A minibinder against an aminoglycoside acetyltransferase

A tryptophan sat in a loop of our target, just after a pair of aspartates, its large aromatic ring set among negative charges. The target was a bacterial aminoglycoside 6'-N-acetyltransferase, and the binder was a helical miniprotein of 69 residues. Every structure and every effect on binding here came from computer prediction, and none was measured.

The target sequence: MSDTPATSPGQPAMKLRPATPADLDLLRHWDEQPHVIAADPNDDWGWEMELARNPDWREQLIAELDSRPIGFMQIINPALEDSHYWGDVPENLRAIDIWIGEARDLGRGYGTRMMELALDRCFADPAVTAVLIDPLASNVRAHRFYERIGFRFLERRRFGEDDCFVFRLERAEYSYK

The starting binder: PGYFTANFLRKELKKFMKKQGQTKVSEEIIKEFFEYLKEKGLAKNAENLAKSYGFKSEEEFFKYLAKKA

Here is the predicted structure of the unmutated complex.
């Protein structure tokens, strides 16, 4: 919740802010980007309906670099998420979705900074002990990215039409960094 | 991957109805759609969504989805 823009000389500030209905056109634009489609070819985020909802089990967030939107993150409590996408799981977990919207913003370390902000948010709740993420099994670049952050491969798992790898990061391993 | 949303199900239902040549939702179409969701491995997810929106049954939920423009 803290919206404290830190001014560090020589480094642009990054923050996560709630996505709102005002972001509808931007998120629809990002949905059409080839690298976003390649990562989530079967997803329909339902932005018009979902941006108007604020269930307690979900945060939908826009990552901004000096007020410029660069990406999207979703953090959920998978035990409480409406569709039970993750199945019946204990309440000590969070699950993250992340993507960068524009191709020109790829490969600049922004994903790492975004993930660090999101993980700090997740682990600020002492009840949360692990975080899950489920890239496509075919998305090797994402696997390497999550492994560099400290996630470990847990299993291959099908979610509807998507064939995914499930990765998990324990609080103890993140905090020890 | 994204999550199984009500909007996703609404779009799937409308595509299913169109393939069946139907413009009105009926008990028969809803029952056939539920079987289609079972074949796709999505029936439990749809049931959970219906509950989260406060519907007593998936039939009521699917009727609601079919009416949304």
């Amino acid at each position: 919740m803290s919206d404290t823009p830190a001014t560090s000389p020589g480094q642009p500030a990054m923050k996560l802010r709630p996505a709102t209905p005002a972001d509808l056109d931007l998120l629809r634009h990002w949905d059409e980007q080839p690298h976003v489609i390649a990562a989530d070819p079967n997803d329909d985020w339902g932005w018009e309906m979902e941006l108007a909802r604020n269930p307690d089990w979900r945060e939908q967030l826009i990552a901004e670099l000096d007020s410029r939107p660069i990406g999207f993150m979703q953090i959920i409590n998978p035990a409480l998420e409406d569709s039970h996408y993750w199945g019946d799981v204990p309440e000590n977990l969070r699950a993250i979705d992340i993507w960068i919207g524009e191709a020109r913003d790829l490969g600049r370390g922004y994903g790492t900074r975004m993930m660090e902000l999101a993980l700090d948010r997740c682990f600020a709740d002492p009840a949360v002990t692990a975080v899950l993420i489920d890239p496509l099994a075919s998305n090797v670049r994402a696997h390497r990215f999550y492994e560099r952050i400290g996630f470990r491969f847990l299993e291959r798992r099908r979610f509807g039409e998507d064939d995914c790898f499930v990765f998990r990061l324990e609080r103890a391993e993140y905090s020890y960094k | 991957p994204g999550y199984f949303t009500a909007n996703f199900l609404r779009k799937e239902l409308k595509k299913f109805m169109k393939k069946q040549g139907q413009t009105k939702v009926s008990e028969e179409i809803i029952k056939e759609f539920f079987e289609y969701l079972k074949e796709k491995g999505l029936a439990k997810n749809a049931e959970n969504l219906a509950k989260s929106y406060g519907f007593k049954s998936e039939e009521e939920f699917f009727k609601y989805l079919a009416k949304k423009a």

That tryptophan was the target's W45. In the starting model, the binder's N-terminal loop reached into the site near it, the first helix lay against the target's D44, and the third helix covered the target's D82 to H84. Each candidate was compared with the reference, the best design up to that point.

We began with N to Q at position 45 and N to Y at position 48, and owing to these mutations the predicted complex weakened. In the third helix, the binder's N45 had hydrogen-bonded to the backbone of the target's S83, while N48 rested against S83 and H84. Larger side chains may have crowded that loop, but the candidate had no reliable pose, and neither mutation could be blamed alone.

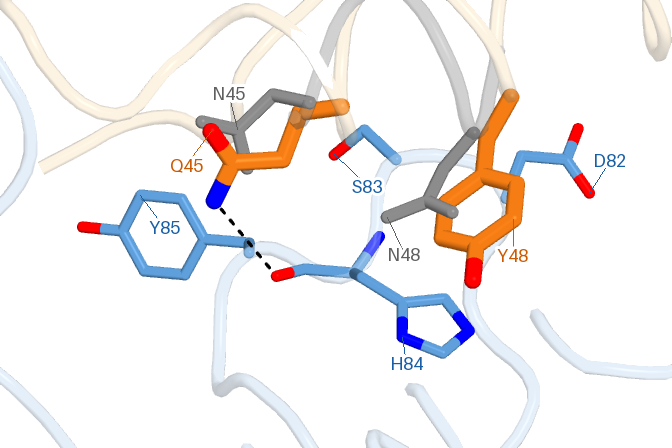
N to Q at position 45 and N to Y at position 48 near the target's D82 to Y85, with old side chains gray, new ones orange and target residues blue. Only one of the repeated predictions is pictured each time, with dashes for its possible hydrogen bonds; the text follows the consensus of the predictions, so the two can differ.

G to L at position 2: a worse binder, by prediction. The glycine's backbone had hydrogen-bonded to the target's D43, and with leucine the model found no convincing placement. A greasy side chain perhaps suited these acidic surroundings poorly.

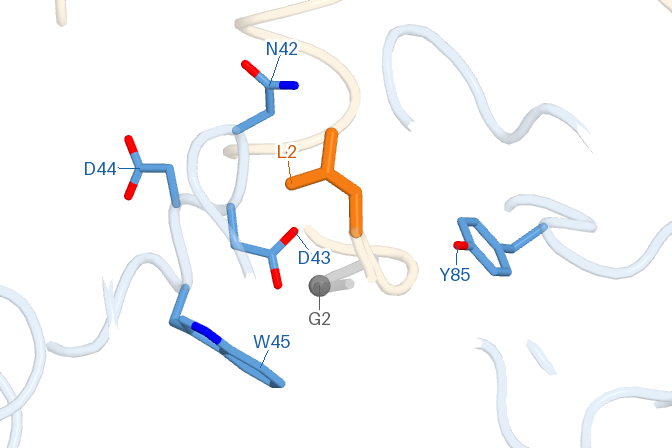
G to L at position 2, with the target's N42 to W45 and Y85.

As a result of S to A at position 52, predicted affinity was gained. Both residues packed against the target's D82, so the local contacts explained little, although alanine generally favors a helix more than serine does. Elsewhere, the binder's T5 gained a hydrogen bond to the backbone of the target's D44. This became the reference.

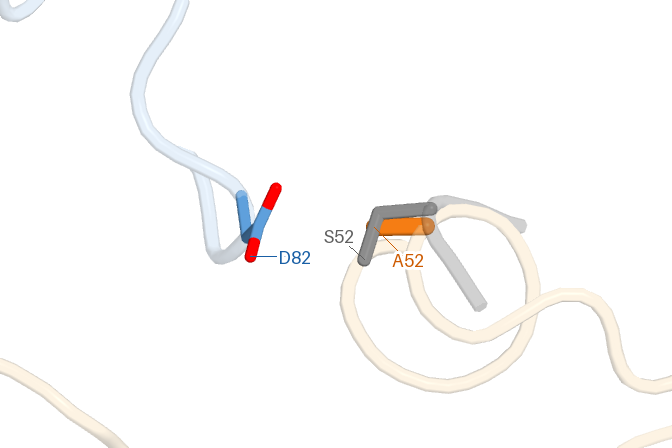
S to A at position 52, beside the target's D82.

I'd call G to T at position 2 a predicted loser for binding in this reference. Glycine's backbone bond to the target's D43 gave way to an uncertain pose. Threonine is small and polar, but this version of the binder apparently did not accommodate it.

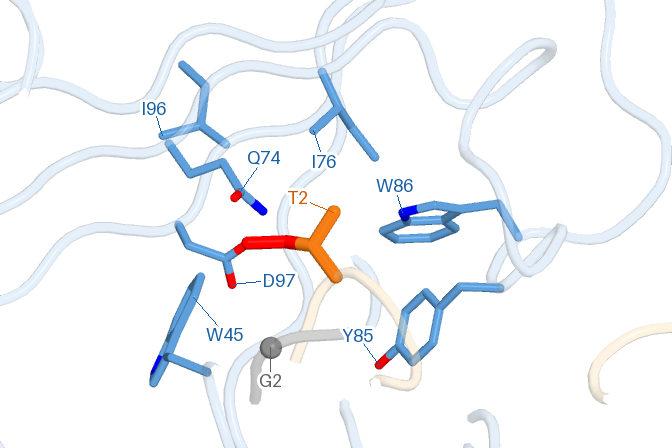
G to T at position 2, with target residues including W45, Q74 and D97.

F to Y at position 4 and E to Q at position 12 were evaluated together, and the computed call was favorable. The phenylalanine had packed against the target's S83, Y85 and F159. Tyrosine kept S83 and Y85, made a backbone hydrogen bond to S83, and also bonded to the backbone of G160. Position 12, previously without a steady contact, now grazed the target's E161, where removing a negative charge may have eased repulsion. Either mutation could have helped, and both were carried forward.

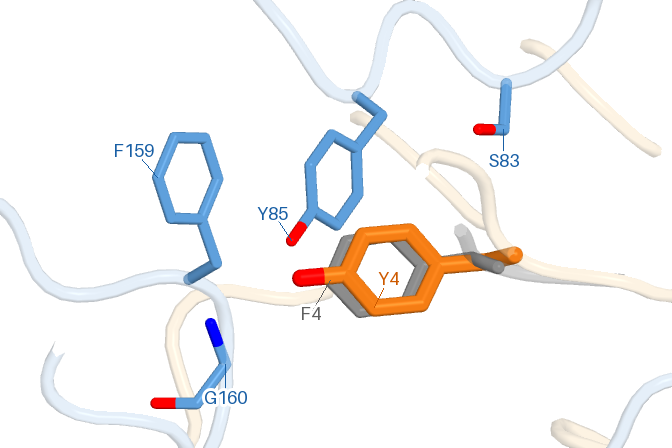
F to Y at position 4, with the target's S83, Y85, F159 and G160.

For the variant with Y to A at position 4, we expected binding far weaker than the reference's. A methyl group could hardly span the gap between the target's S83 and G160, and no dependable pose remained. This single mutation suggested that the ring was an anchor.

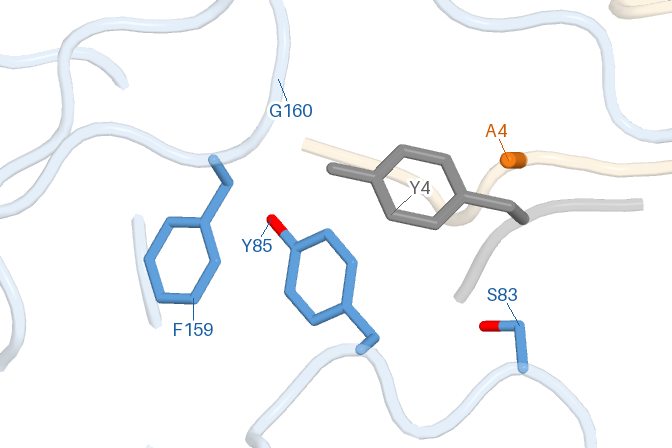
Y to A at position 4, with the target's S83, Y85, F159 and G160.

Owing to P to M at position 1 and L to H at position 49, the modelled complex weakened sharply. The proline had lain against the target's D43 and W45, and the leucine against D82 and S83. The candidate could not be placed with confidence, perhaps because it lost a rigid tip, a nonpolar contact, or both.

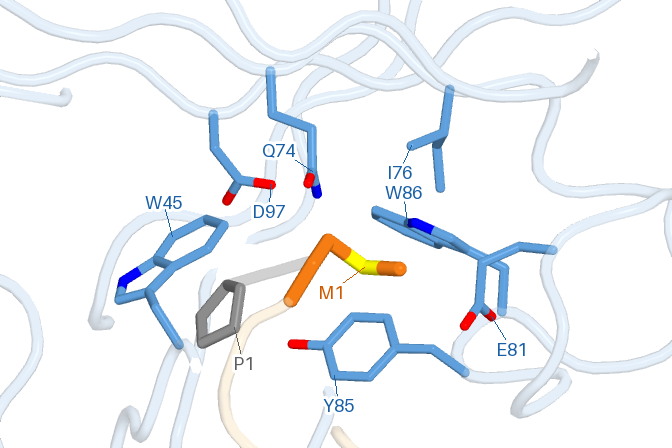
P to M at position 1, with target residues including W45, Q74 and Y85.

P to Y at position 1 with L to Y at position 49: a far worse binder in the prediction. The same contacts were at stake, and again no clear pose emerged. Aromatic rings may have fitted poorly where proline and leucine had sat, though the pairing hid which position mattered.

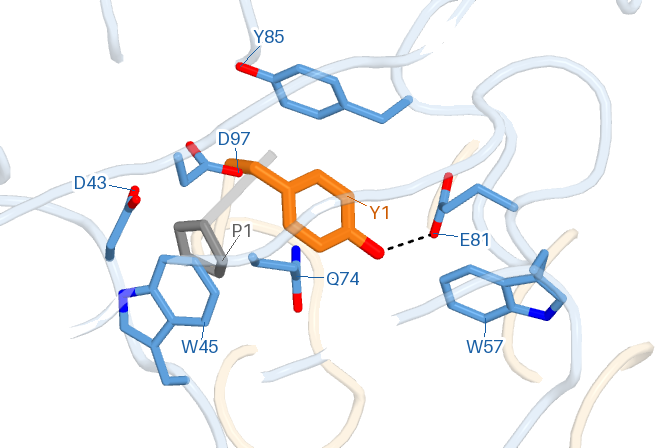
P to Y at position 1, with target residues including D43, W45 and W57.

As a result of K to H at position 40 and A to K at position 52, predicted affinity was lost. The binder's K40 had formed a salt bridge with the target's E161, whereas histidine, usually uncharged, merely packed there. The new K52 touched the target's D82 without forming a salt bridge. Losing the charge pair was a plausible cause, but the N-terminal contacts shifted too.

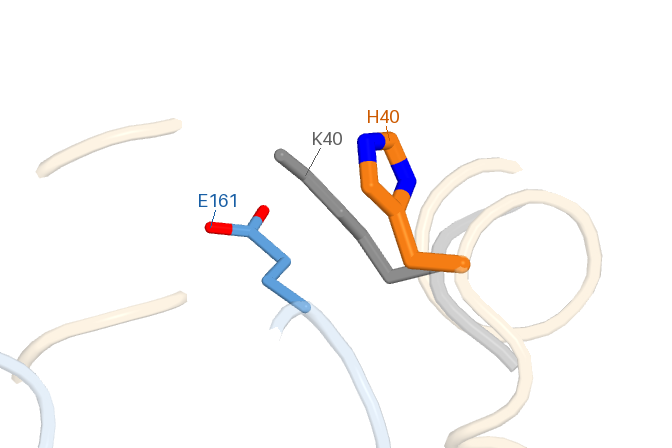
K to H at position 40, beside the target's E161.

I'd call G to W at position 2 with K to W at position 40 a heavy loser for predicted binding. In this reference, the glycine's backbone bonded to the target's D97, and the lysine paired with E161. Tryptophans added bulk and removed a positive charge, either of which might explain the lack of a credible pose.

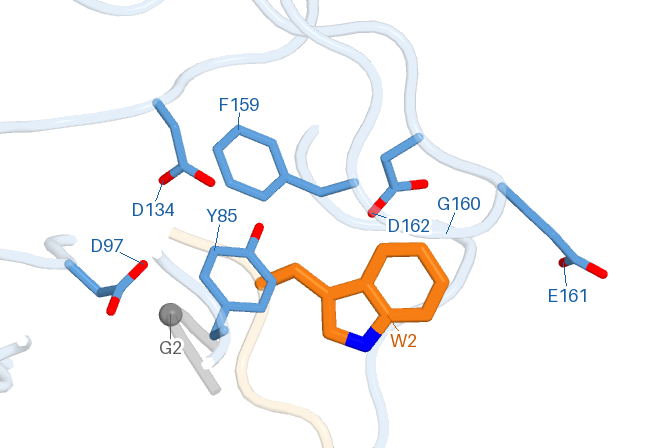
G to W at position 2, laid onto the earlier design's pose, with target residues including Y85, D97 and D134.

G to T at position 2 and F to Y at position 8 were evaluated together, and the computed call was strongly favorable. Where glycine had offered a backbone bond to the target's D97, threonine hydrogen-bonded to Q74 and D97, bonded through its backbone to D43, and packed against D43 and W45. The binder's Y8 kept phenylalanine's packing on the target's D44 and added a hydrogen bond to E161. The binder's P1 moved over to the target's P135, L136 and D162.

Remember that this same threonine had scored worse earlier. It now had Y4, Y8 and Q12 alongside it, so its value seemed to depend on context, and we could not separate its share from Y8's. This candidate became the reference.

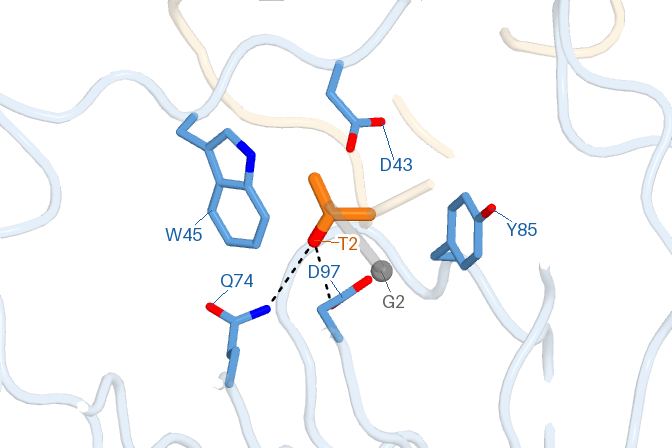
G to T at position 2, with the target's D43, W45, Q74, Y85 and D97.

For the variant with T to H at position 2 and Y to D at position 4, we expected much weaker binding than the reference's. Threonine had linked the target's D43, Q74 and D97, and tyrosine had bridged from S83 and Y85 to the backbone of F159 and G160. No trustworthy pose survived. Histidine may have been too large, and aspartate replaced a ring with negative charge in an already acidic site.

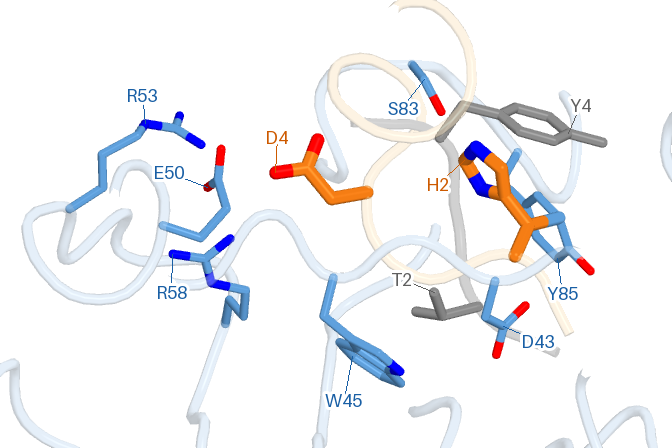
T to H at position 2 and Y to D at position 4, with target residues including D43, W45, S83 and Y85.

Owing to Y to K at position 3, the predicted complex weakened. The tyrosine had nestled among the target's W57, Q74, I76, E81 and Y85, hydrogen-bonding to R58 and Q74. Lysine went instead to D43 and made a salt bridge with D162, while the binder's P1 left its patch. Complementary charge apparently could not repay the lost aromatic packing.

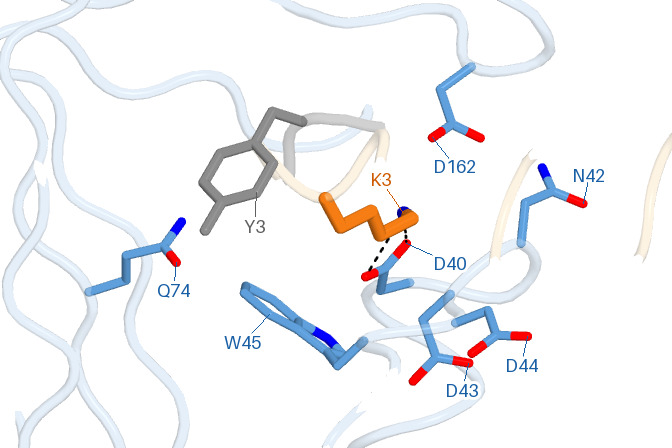
Y to K at position 3, with target residues including D43, W45, Q74 and D162.

L to N at position 49 with Y to F at position 64: a much worse binder, as modelled. Leucine had covered the target's D82 and S83, but asparagine only brushed S83. The binder's F64 packed on the target's M49, which tyrosine had scarcely reached, and P1 was again displaced. I suspected the lost leucine packing, though it was not tested alone.

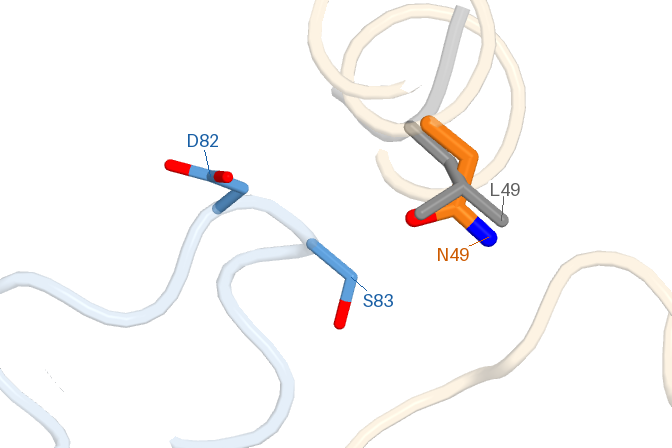
L to N at position 49, beside the target's D82 and S83.

As a result of Y to F at position 4 and Y to H at position 64, a great deal of predicted affinity was lost. Phenylalanine kept the packing on the target's S83 and Y85 and made a backbone bond to S83, but lost tyrosine's bonds to the backbone of F159 and G160. Histidine gave up a faint contact with the target's M49. The Y4 hydroxyl probably mattered, although position 64 may have contributed.

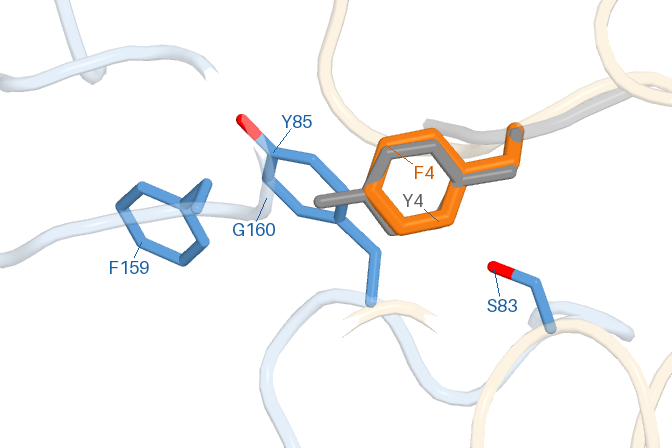
Y to F at position 4, with the target's S83, Y85, F159 and G160.

I'd call Y to A at position 4 with Y to F at position 8 a severe loser for predicted binding. The pair removed the ring against the target's S83 and Y85 and the hydroxyl that reached E161, leaving no settled pose. Since alanine at position 4 had already been very costly alone, this said little about position 8.

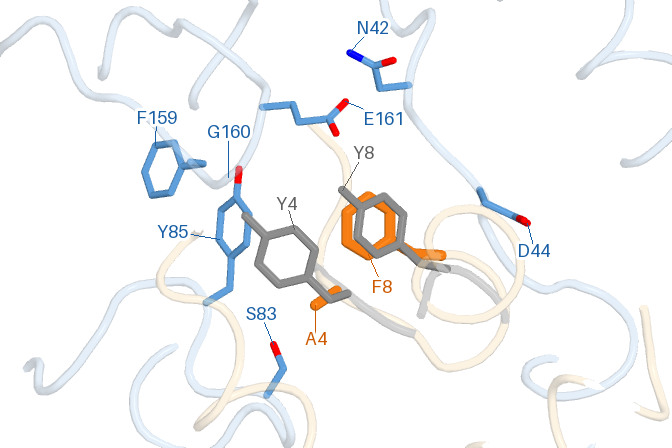
Y to A at position 4 and Y to F at position 8, with target residues including D44, Y85, G160 and E161.

Y to R at position 3 and T to S at position 5 were evaluated together, and the computed call was strongly unfavorable. Arginine left tyrosine's pocket and only skimmed the target's D43, D44 and Y85. Serine kept threonine's hydrogen bond to the D44 backbone but lost its packing on W45, presumably for want of the methyl group. Both mutations gave up packing, and either could have hurt.

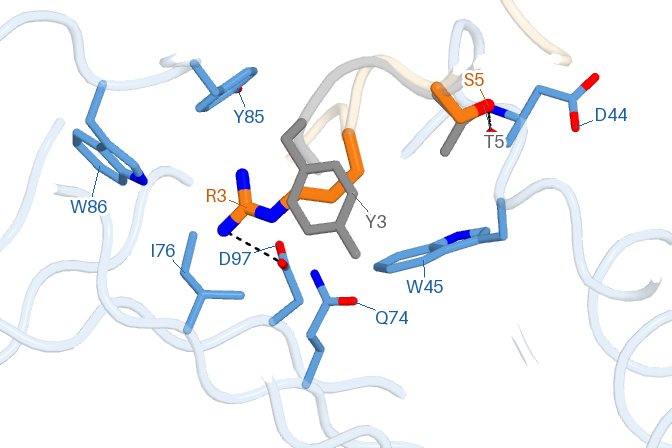
Y to R at position 3 and T to S at position 5, with target residues including D44, W45, I76 and Y85.

The best design overall therefore carried G to T at position 2, F to Y at positions 4 and 8, E to Q at position 12, and S to A at position 52. Its modelled interface was confident, and its predicted binding was far better than the start's.

Its sequence: PTYYTANYLRKQLKKFMKKQGQTKVSEEIIKEFFEYLKEKGLAKNAENLAKAYGFKSEEEFFKYLAKKA

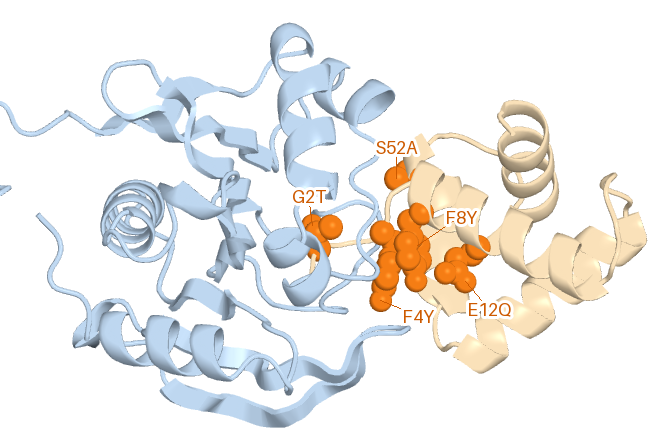
The final complex, with the target pale blue, the binder pale orange and side chains that differ from the start as orange spheres.

So what did this target want? The predictions favored tyrosines at binder positions 3 and 4, where single mutations gave the clearest evidence. The first filled the pocket by the target's W57, I76 and Y85, and the second bridged from S83 to G160. Around them, the favored design had proline at the tip and threonines at positions 2 and 5 against the target's W45, with T2 favored only in company with the other mutations.

The supporting positions were less firmly established. The predictions favored polar or positive partners for the target's E161, supplied by the binder's Y8, Q12, K15 and K40, while its N7 and K11 engaged the target's D44. Along the target's D82 to H84, they favored asparagines at binder positions 45 and 48, leucine at 49 and alanine at 52. They argued against bulk at position 2, against shrinking position 4, and against trading either anchoring ring for a charge, even a positive one in so acidic a site.